Student: The target is a transcriptional regulator protein from Hyphomicrobiales: MALETTRFDIQNYIKTHEDQTGYLDAVLEDGDPALIAAAIGDIARARGASQFAKDSGLSRETIYKVFRPGGNPTLDTIAKAVKVLGLRLSLAPASNSTKGPI

The starting nanobody, numbered sequentially, is: QVQLQESGGGLVQPGSSLRLSCAASGFTGKFYFFHWVRQAPGKGPEWVSIIMDLLGIINYATSVKGRFSISRDNPSKTLYLQMNSLRPEDSAVYYCARTRDSYFDPNNMDSYDYRGQGTQVTVSS

Folding the sequences together gives this model.
């Protein structure tokens, strides 16, 4: 009797808009560009790569090529991608652990 | 340096419970995926479970779903696997493992960034 193997696929756990923006928020807080690129790629696939390409104005080829671990998307490419999520690029101070109430 | 140390394995009878622990050290930050992976003699690696606290991700292989429970204690940096209703086919060396992102091959032990030395679980009457 053959055992059925279950492949883990993060796209199955980021189906909603809220999950996708939460995922992106978490990698942005970490700040590692490789994680940010990979997360956008995961989100693109979760939304449907063809539809994400249409909405962002990016080709599917570009999405697969640059939004992965080790990818190096340009700032313009990132801006187009996050706009699909209803987000804009901004800068914020890096968070630290809470030190106590003020 | 990153270190993962598993413990809690042993010889148990079918139907028993066992809790594995994995002490993790040598890393900073919070964006990591933690896994349990097992390997029986003469078989390839089998992914068992994943946890990623920041995203609320917990999942299991079909073969253990409903019997195994993964958890993590962030203050102590300890990963757990609670194994209930153990079966002879659960016998394996159990490894805790870490990945930086969601890109890993569950059937390739080398696709995980780090893993421990493993702890033996033997389920036999």
């Amino acid at each position: 009797m053959a055992l059925e193997t279950t492949r883990f696929d993060i796209q199955n756990y980021i189906k909603t808009h809220e999950d996708q923006t939460g995922y992106l928020d978490a990698v942005l807080e970490d700040g590692d560009p490789a994680l940010i690129a990979a997360a956008i790629g995961d989100i693109a696939r979760a939304r449907g790569a063809s539809q994400f390409a249409k909405d962002s104005g990016l080709s599917r080829e570009t999405i697969y090529k640059v939004f992965r671990p080790g990818g190096n998307p340009t700032l313009d490419t990132i801006a187009k991608a996050v706009k699909v999520l209803g987000l804009r690029l901004s800068l914020a101070p890096a968070s630290n652990s809470t030190k106590g109430p003020i | 340096q990153v270190q993962l140390q598993e413990s809690g394995g042993g010889l148990v009878q079918p139907g028993s419970s066992l809790r594995l622990s994995c002490a993790a050290s040598g890393f900073t930050g919070k964006f990591y995926f933690f896994h349990w992976v097992r390997q029986a003699p003469g078989k390839g690696p089998e992914w068992v479970s994943i946890i990623m606290d920041l995203l609320g991700i917990i999942n299991y292989a079909t073969s253990v779903k409903g019997r195994f429970s993964i958890s993590r204690d962030n203050p102590s940096k300890t990963l757990y696997l609670q194994m209930n209703s153990l079966r002879p086919e659960d016998s394996a060396v159990y490894y805790c493992a870490r990945t930086r992102d969601s890109y890993f091959d569950p059937n390739n032990m080398d696709s995980y960034d780090y893993r421990g030395q493993g702890t033996q679980v033997t389920v036999s009457s």

Tutor: Every structure and outcome here is computed, not measured.

Student: Could F31->M/L55->V give the binder a tighter hold on the target?

Tutor: No, a looser hold is predicted. In CDR1, F31 lies against the target's helical Y23, A26, V27, D30 and L35. Methionine loses L35, though its backbone hydrogen-bonds to D30. In CDR2, V55 keeps target Y23 and adds G22. The ring may fill this patch better, but either mutation could be responsible.

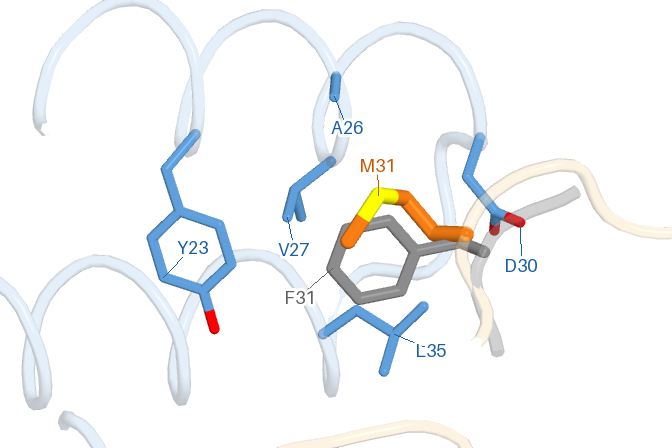
F31->M beside target Y23, A26, V27, D30 and L35, with the old side chain gray, the new orange and target residues blue. Each close-up shows one of several predicted models, with close polar atoms joined by dashes; the text goes by what most predictions agree on, which may be fewer bonds.

Student: Would F33->Y/Y103->R hurt the binder's grip?

Tutor: No, it should improve it, and both mutations enter the parent sequence. Y33 adds target F8 to its I10 contact. In CDR3, R103 gives up tyrosine's hydrogen bonds to target D42 and R45, resting against D9 and the like-charged R45. The binder shifts, pairing its S102 and F104 backbones with target I10 and F8, which may explain the gain.

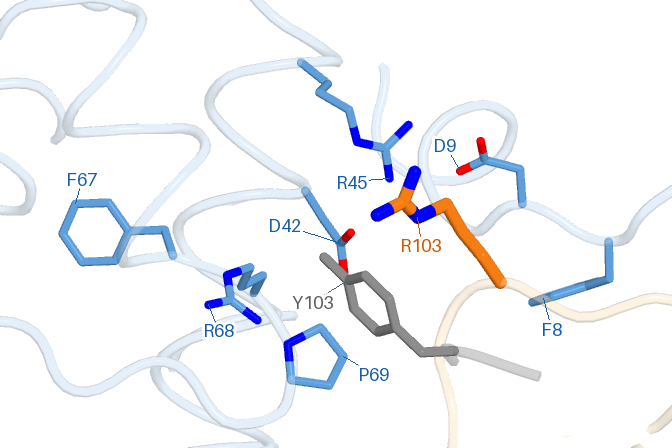
Y103->R near target D9, D42 and R45.

Student: Does S102->T/R103->Y impair binding?

Tutor: Yes, predicted binding is impaired. T102 keeps serine's bonds to target I10 and D42, Y103 trades target R45 for R7, and binder P106 leaves target T6. These small changes don't clearly explain the loss.

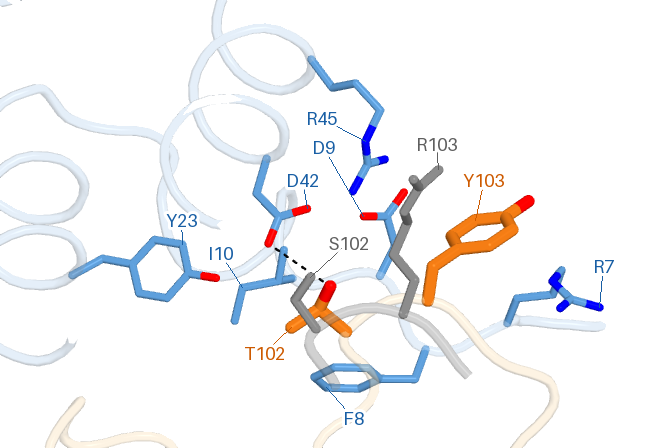
S102->T/R103->Y near target R7, D9, I10, D42 and R45.

Student: Is L55->A/P106->Y likely to make the binder stickier?

Tutor: No, binding is predicted to stay similar, so neither is kept. Unlike proline, Y106 has a backbone NH, and it pairs with target T6 while also reaching F8. Alanine, however, only grazes target Y23, where leucine rested. A gain and a loss may cancel.

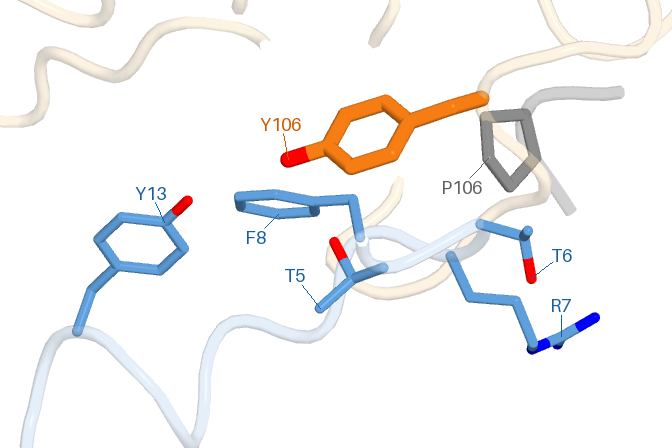
P106->Y beside target T6, R7 and F8.

Student: Could Y32->R/I57->V tighten the hold?

Tutor: No, the modelled hold is far looser. Neither residue at binder position 32 makes lasting contact, and V57 keeps target Y13 while adding F8. Yet the binder moves: its F31 leaves target D30 and L35, and its R100 loses the D30 salt bridge. The damage may be indirect, through altered loop shape.

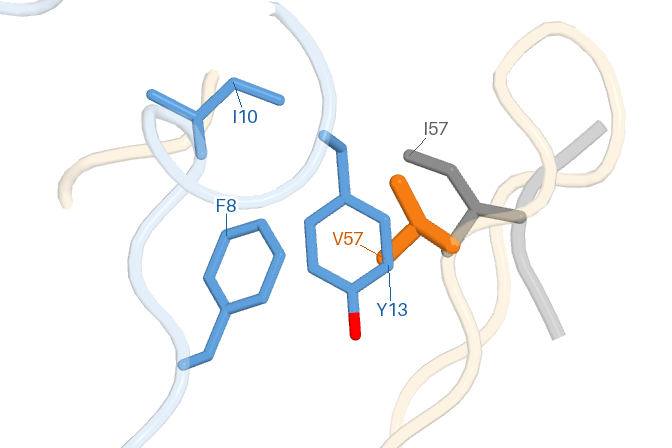
I57->V near target F8, I10 and Y13.

Student: Would T28->W/F104->Q hurt the grip?

Tutor: Yes, it is expected to weaken binding greatly. Binder position 28 stays off the target. F104 lies against target F8 and pairs with its backbone, whereas glutamine does neither. The binder shifts, losing bonds to target Y13 and D30, so the ring may help anchor CDR3.

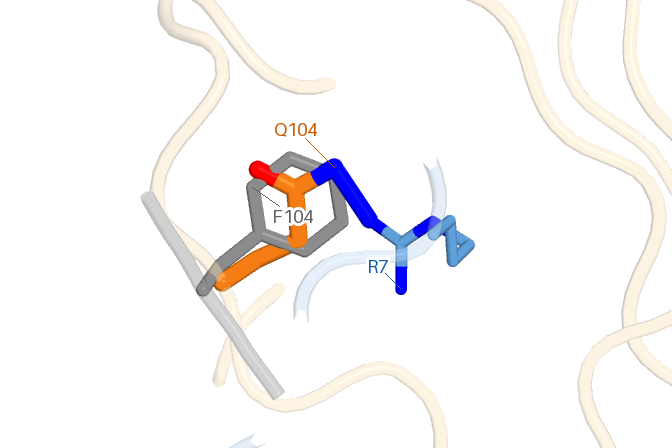
F104->Q near target R7, with the old binder overlaid on the new pose.

Student: Does P106->L/M109->F impair binding?

Tutor: No, it improves predicted binding, and both join the parent sequence. L106 keeps proline's contacts with target T6 and R7, adds F8, and forms a backbone hydrogen bond with T6. Longer pairing along the target's strand plausibly helps. Binder position 109 has no stable contact either way, but could contribute indirectly.

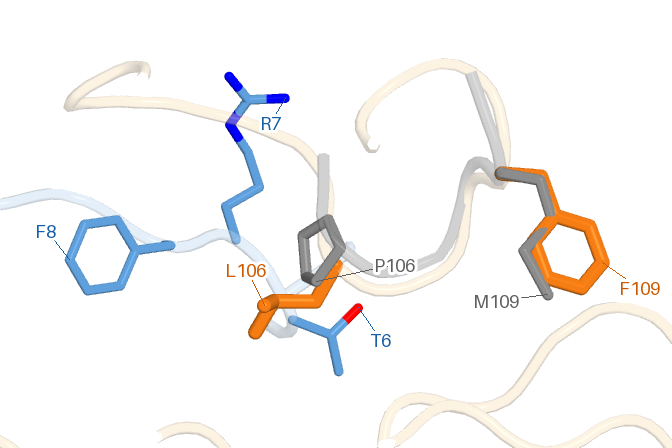
P106->L/M109->F with target T6, R7 and F8.

Student: Is Y33->F/L106->P likely to make it stickier?

Tutor: No, less sticky, by prediction. Proline at 106 loses target T6, R7 and F8, and F33 only brushes the F8 that tyrosine rested on. The binder shifts, and its S102 unpairs from target I10. This fits proline disrupting strand pairing, although the lost hydroxyl may matter too.

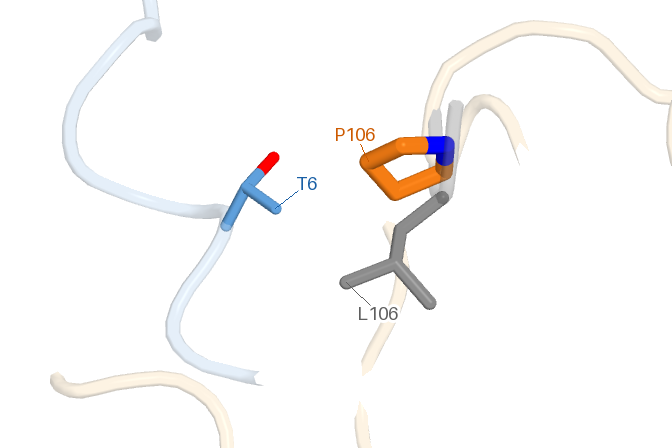
L106->P near target T6, with the old binder overlaid on the new pose.

Student: Could F34->L/M52->N give a tighter hold?

Tutor: Yes, the computed hold is tighter, and both enter the parent sequence. Neither position, in CDR1 and CDR2 respectively, consistently touches the target before or after, so contacts don't explain the gain.

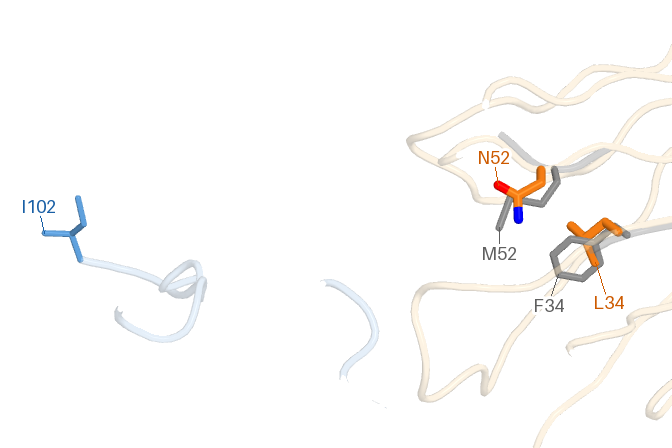
F34->L/M52->N with target I102.

Student: Would F31->V/D101->Y hurt the grip?

Tutor: Yes, weaker binding is predicted. Valine keeps target A26, V27 and D30 but loses Y23 and L35. Y101 reaches target L35 and P69, whereas aspartate only skimmed F8. Those additions may not make up for the missing phenylalanine ring.

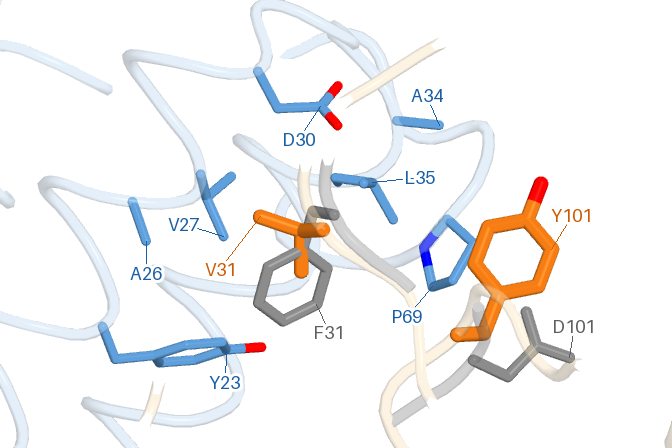
F31->V/D101->Y near target Y23, V27, L35 and P69.

Student: Does L55->S/R103->K impair binding?

Tutor: Yes, modelled binding is impaired. Small, polar serine gives up leucine's contact with target Y23. Lysine keeps the positive charge and target D9, but no longer rests against R45 despite remaining near its charge. Lost packing at either site could be the cause.

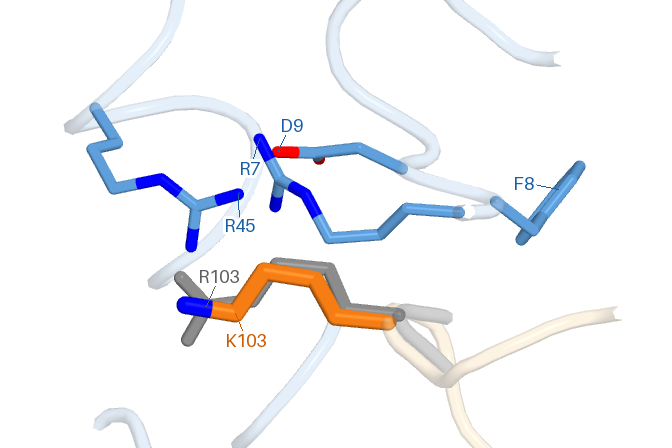
R103->K near target D9 and R45.

Student: Is F31->M/I50->D likely to make it stickier?

Tutor: No, it is predicted to be far less sticky. The binder can't be placed reliably, so its new contacts are unknown. In the parent sequence, I50 touches target F8, and burying a charge there is probably costly. Methionine also removes the ring spanning target Y23 and L35.

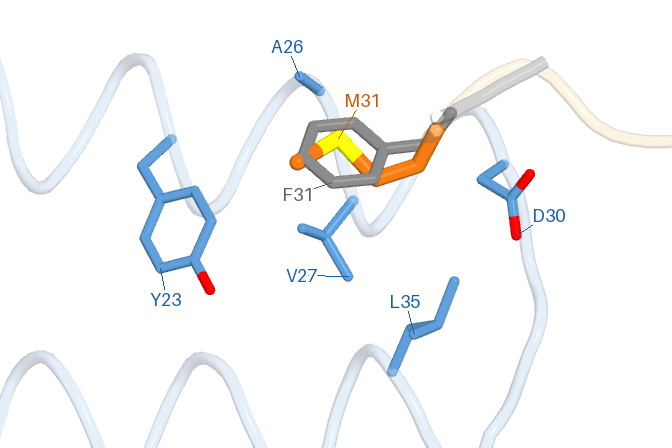
F31->M with target Y23, A26, V27, D30 and L35.

Student: Could L54->V/L55->V tighten the hold?

Tutor: No, the predicted hold stays similar, and the parent sequence stands. The leucines rest on target A26 and Y23, which the shorter valines only graze. This CDR2 edge seems to tolerate smaller hydrophobic residues, pointing to F31->M as the likelier cost in the first trial.

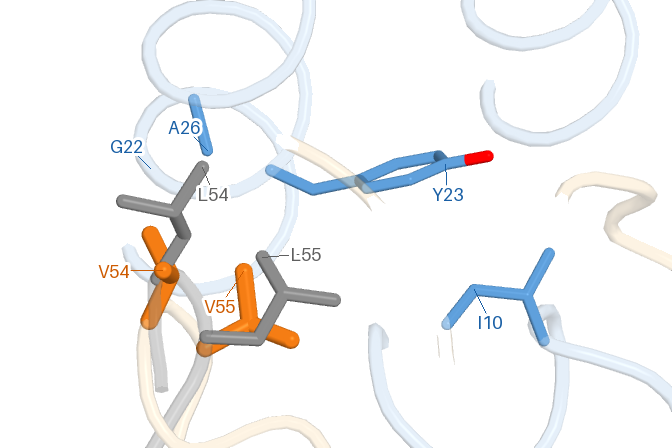
L54->V/L55->V near target G22, Y23 and A26.

Student: Would R103->Y/N107->D hurt the grip?

Tutor: No, binding is expected to hold steady, and neither is kept. Y103 retains target D9 and swaps R45 for R7, while position 107 hardly meets target T6 either way. This hints that S102->T caused the earlier loss alongside R103->Y, though the backgrounds differ.

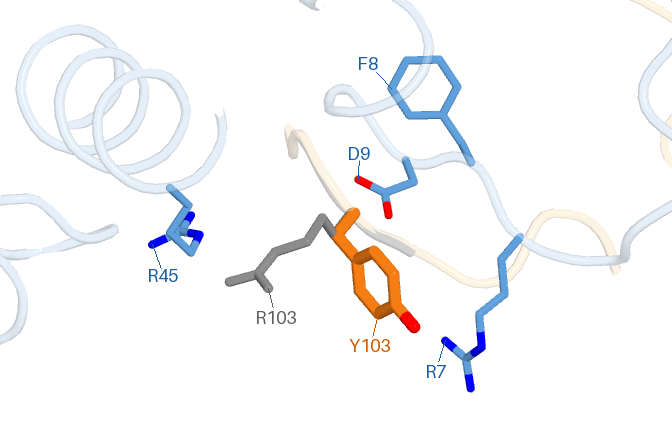
R103->Y near target R7, D9 and R45.

Student: Does F104->R/L106->Q impair binding?

Tutor: Yes, computed binding is impaired. Both backbone pairings survive, but R104 loses the packing against target F8. Q106 loses target R7 while adding a hydrogen bond to F8's backbone. Hydrophobic cover of this strand seems to matter alongside pairing.

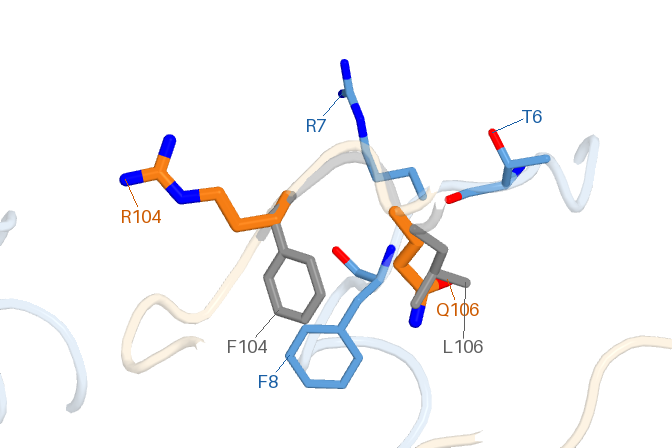
F104->R/L106->Q beside target T6, R7 and F8.

Student: Is R100->M/L106->D likely to make it stickier?

Tutor: No, far less sticky in the prediction. Methionine keeps target L35 but loses arginine's salt bridges to D30 and D32. D106 gains a salt bridge to target R7 but gives up leucine's packing and backbone bond. Either loss could outweigh the new charge pair.

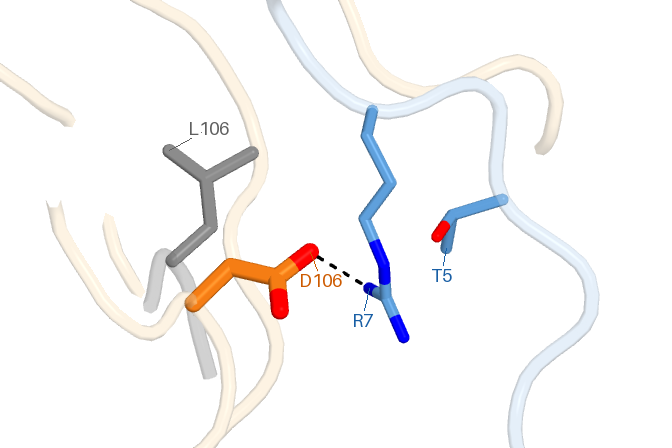
L106->D near target T5 and R7, with the old binder overlaid on the new pose.

Student: Could D101->T/S102->N give a tighter hold?

Tutor: No, a looser hold is expected. T101 loses only a glancing contact with target F8, and N102 keeps serine's bonds to target I10 and D42. Binder R103 trades target R45 for a D42 salt bridge. The contacts offer no clear explanation, though asparagine may crowd the site.

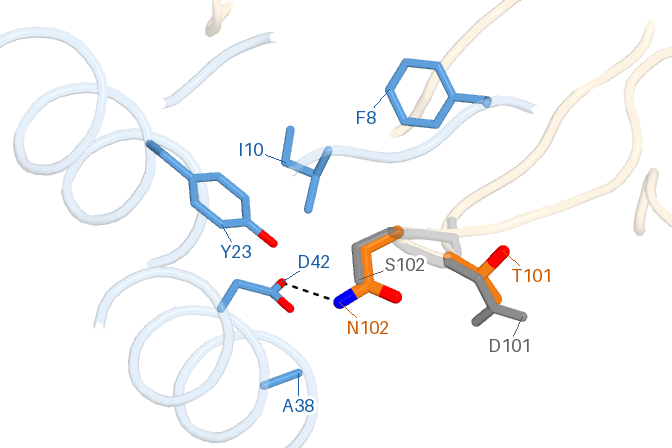
D101->T/S102->N near target F8, I10 and D42.

Student: Which design comes out best?

Tutor: The one carrying F33->Y/F34->L/M52->N/Y103->R/P106->L/M109->F. It is predicted to bind far better than the start, with a confidently modelled interface: QVQLQESGGGLVQPGSSLRLSCAASGFTGKFYYLHWVRQAPGKGPEWVSIINDLLGIINYATSVKGRFSISRDNPSKTLYLQMNSLRPEDSAVYYCARTRDSRFDLNNFDSYDYRGQGTQVTVSS

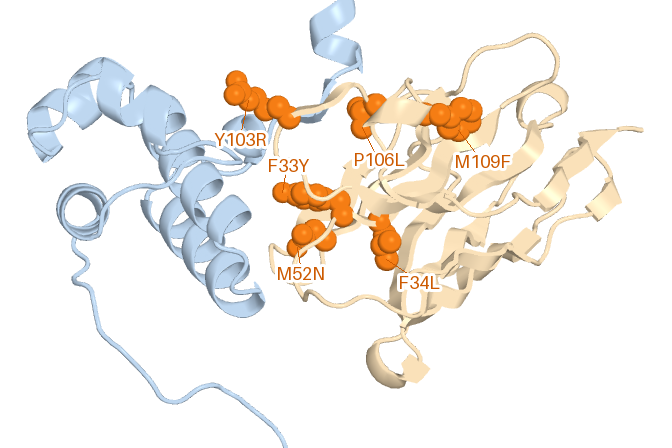
The final complex, with the target pale blue, the binder pale orange and mutated side chains as orange spheres.

Student: What does this target want from a binder?

Tutor: The predictions favor backbone pairing of binder positions 102, 104 and 106 with target I10, F8 and T6, using small serine at 102, aromatic phenylalanine at 104 and hydrophobic leucine at 106. Binder Y33 and I50 also cover target F8. On the helical surface, they favor an aromatic ring at 31 spanning target Y23 and L35, and arginine at 100 for target D30 and D32. Binder positions 54, 55 and 103 appear more tolerant.

They disfavor proline at 106, charged or polar replacements at 50, 104 and 106, and losing the ring at 31 or the charge at 100. Because mutations come in pairs, each single-position preference remains an inference.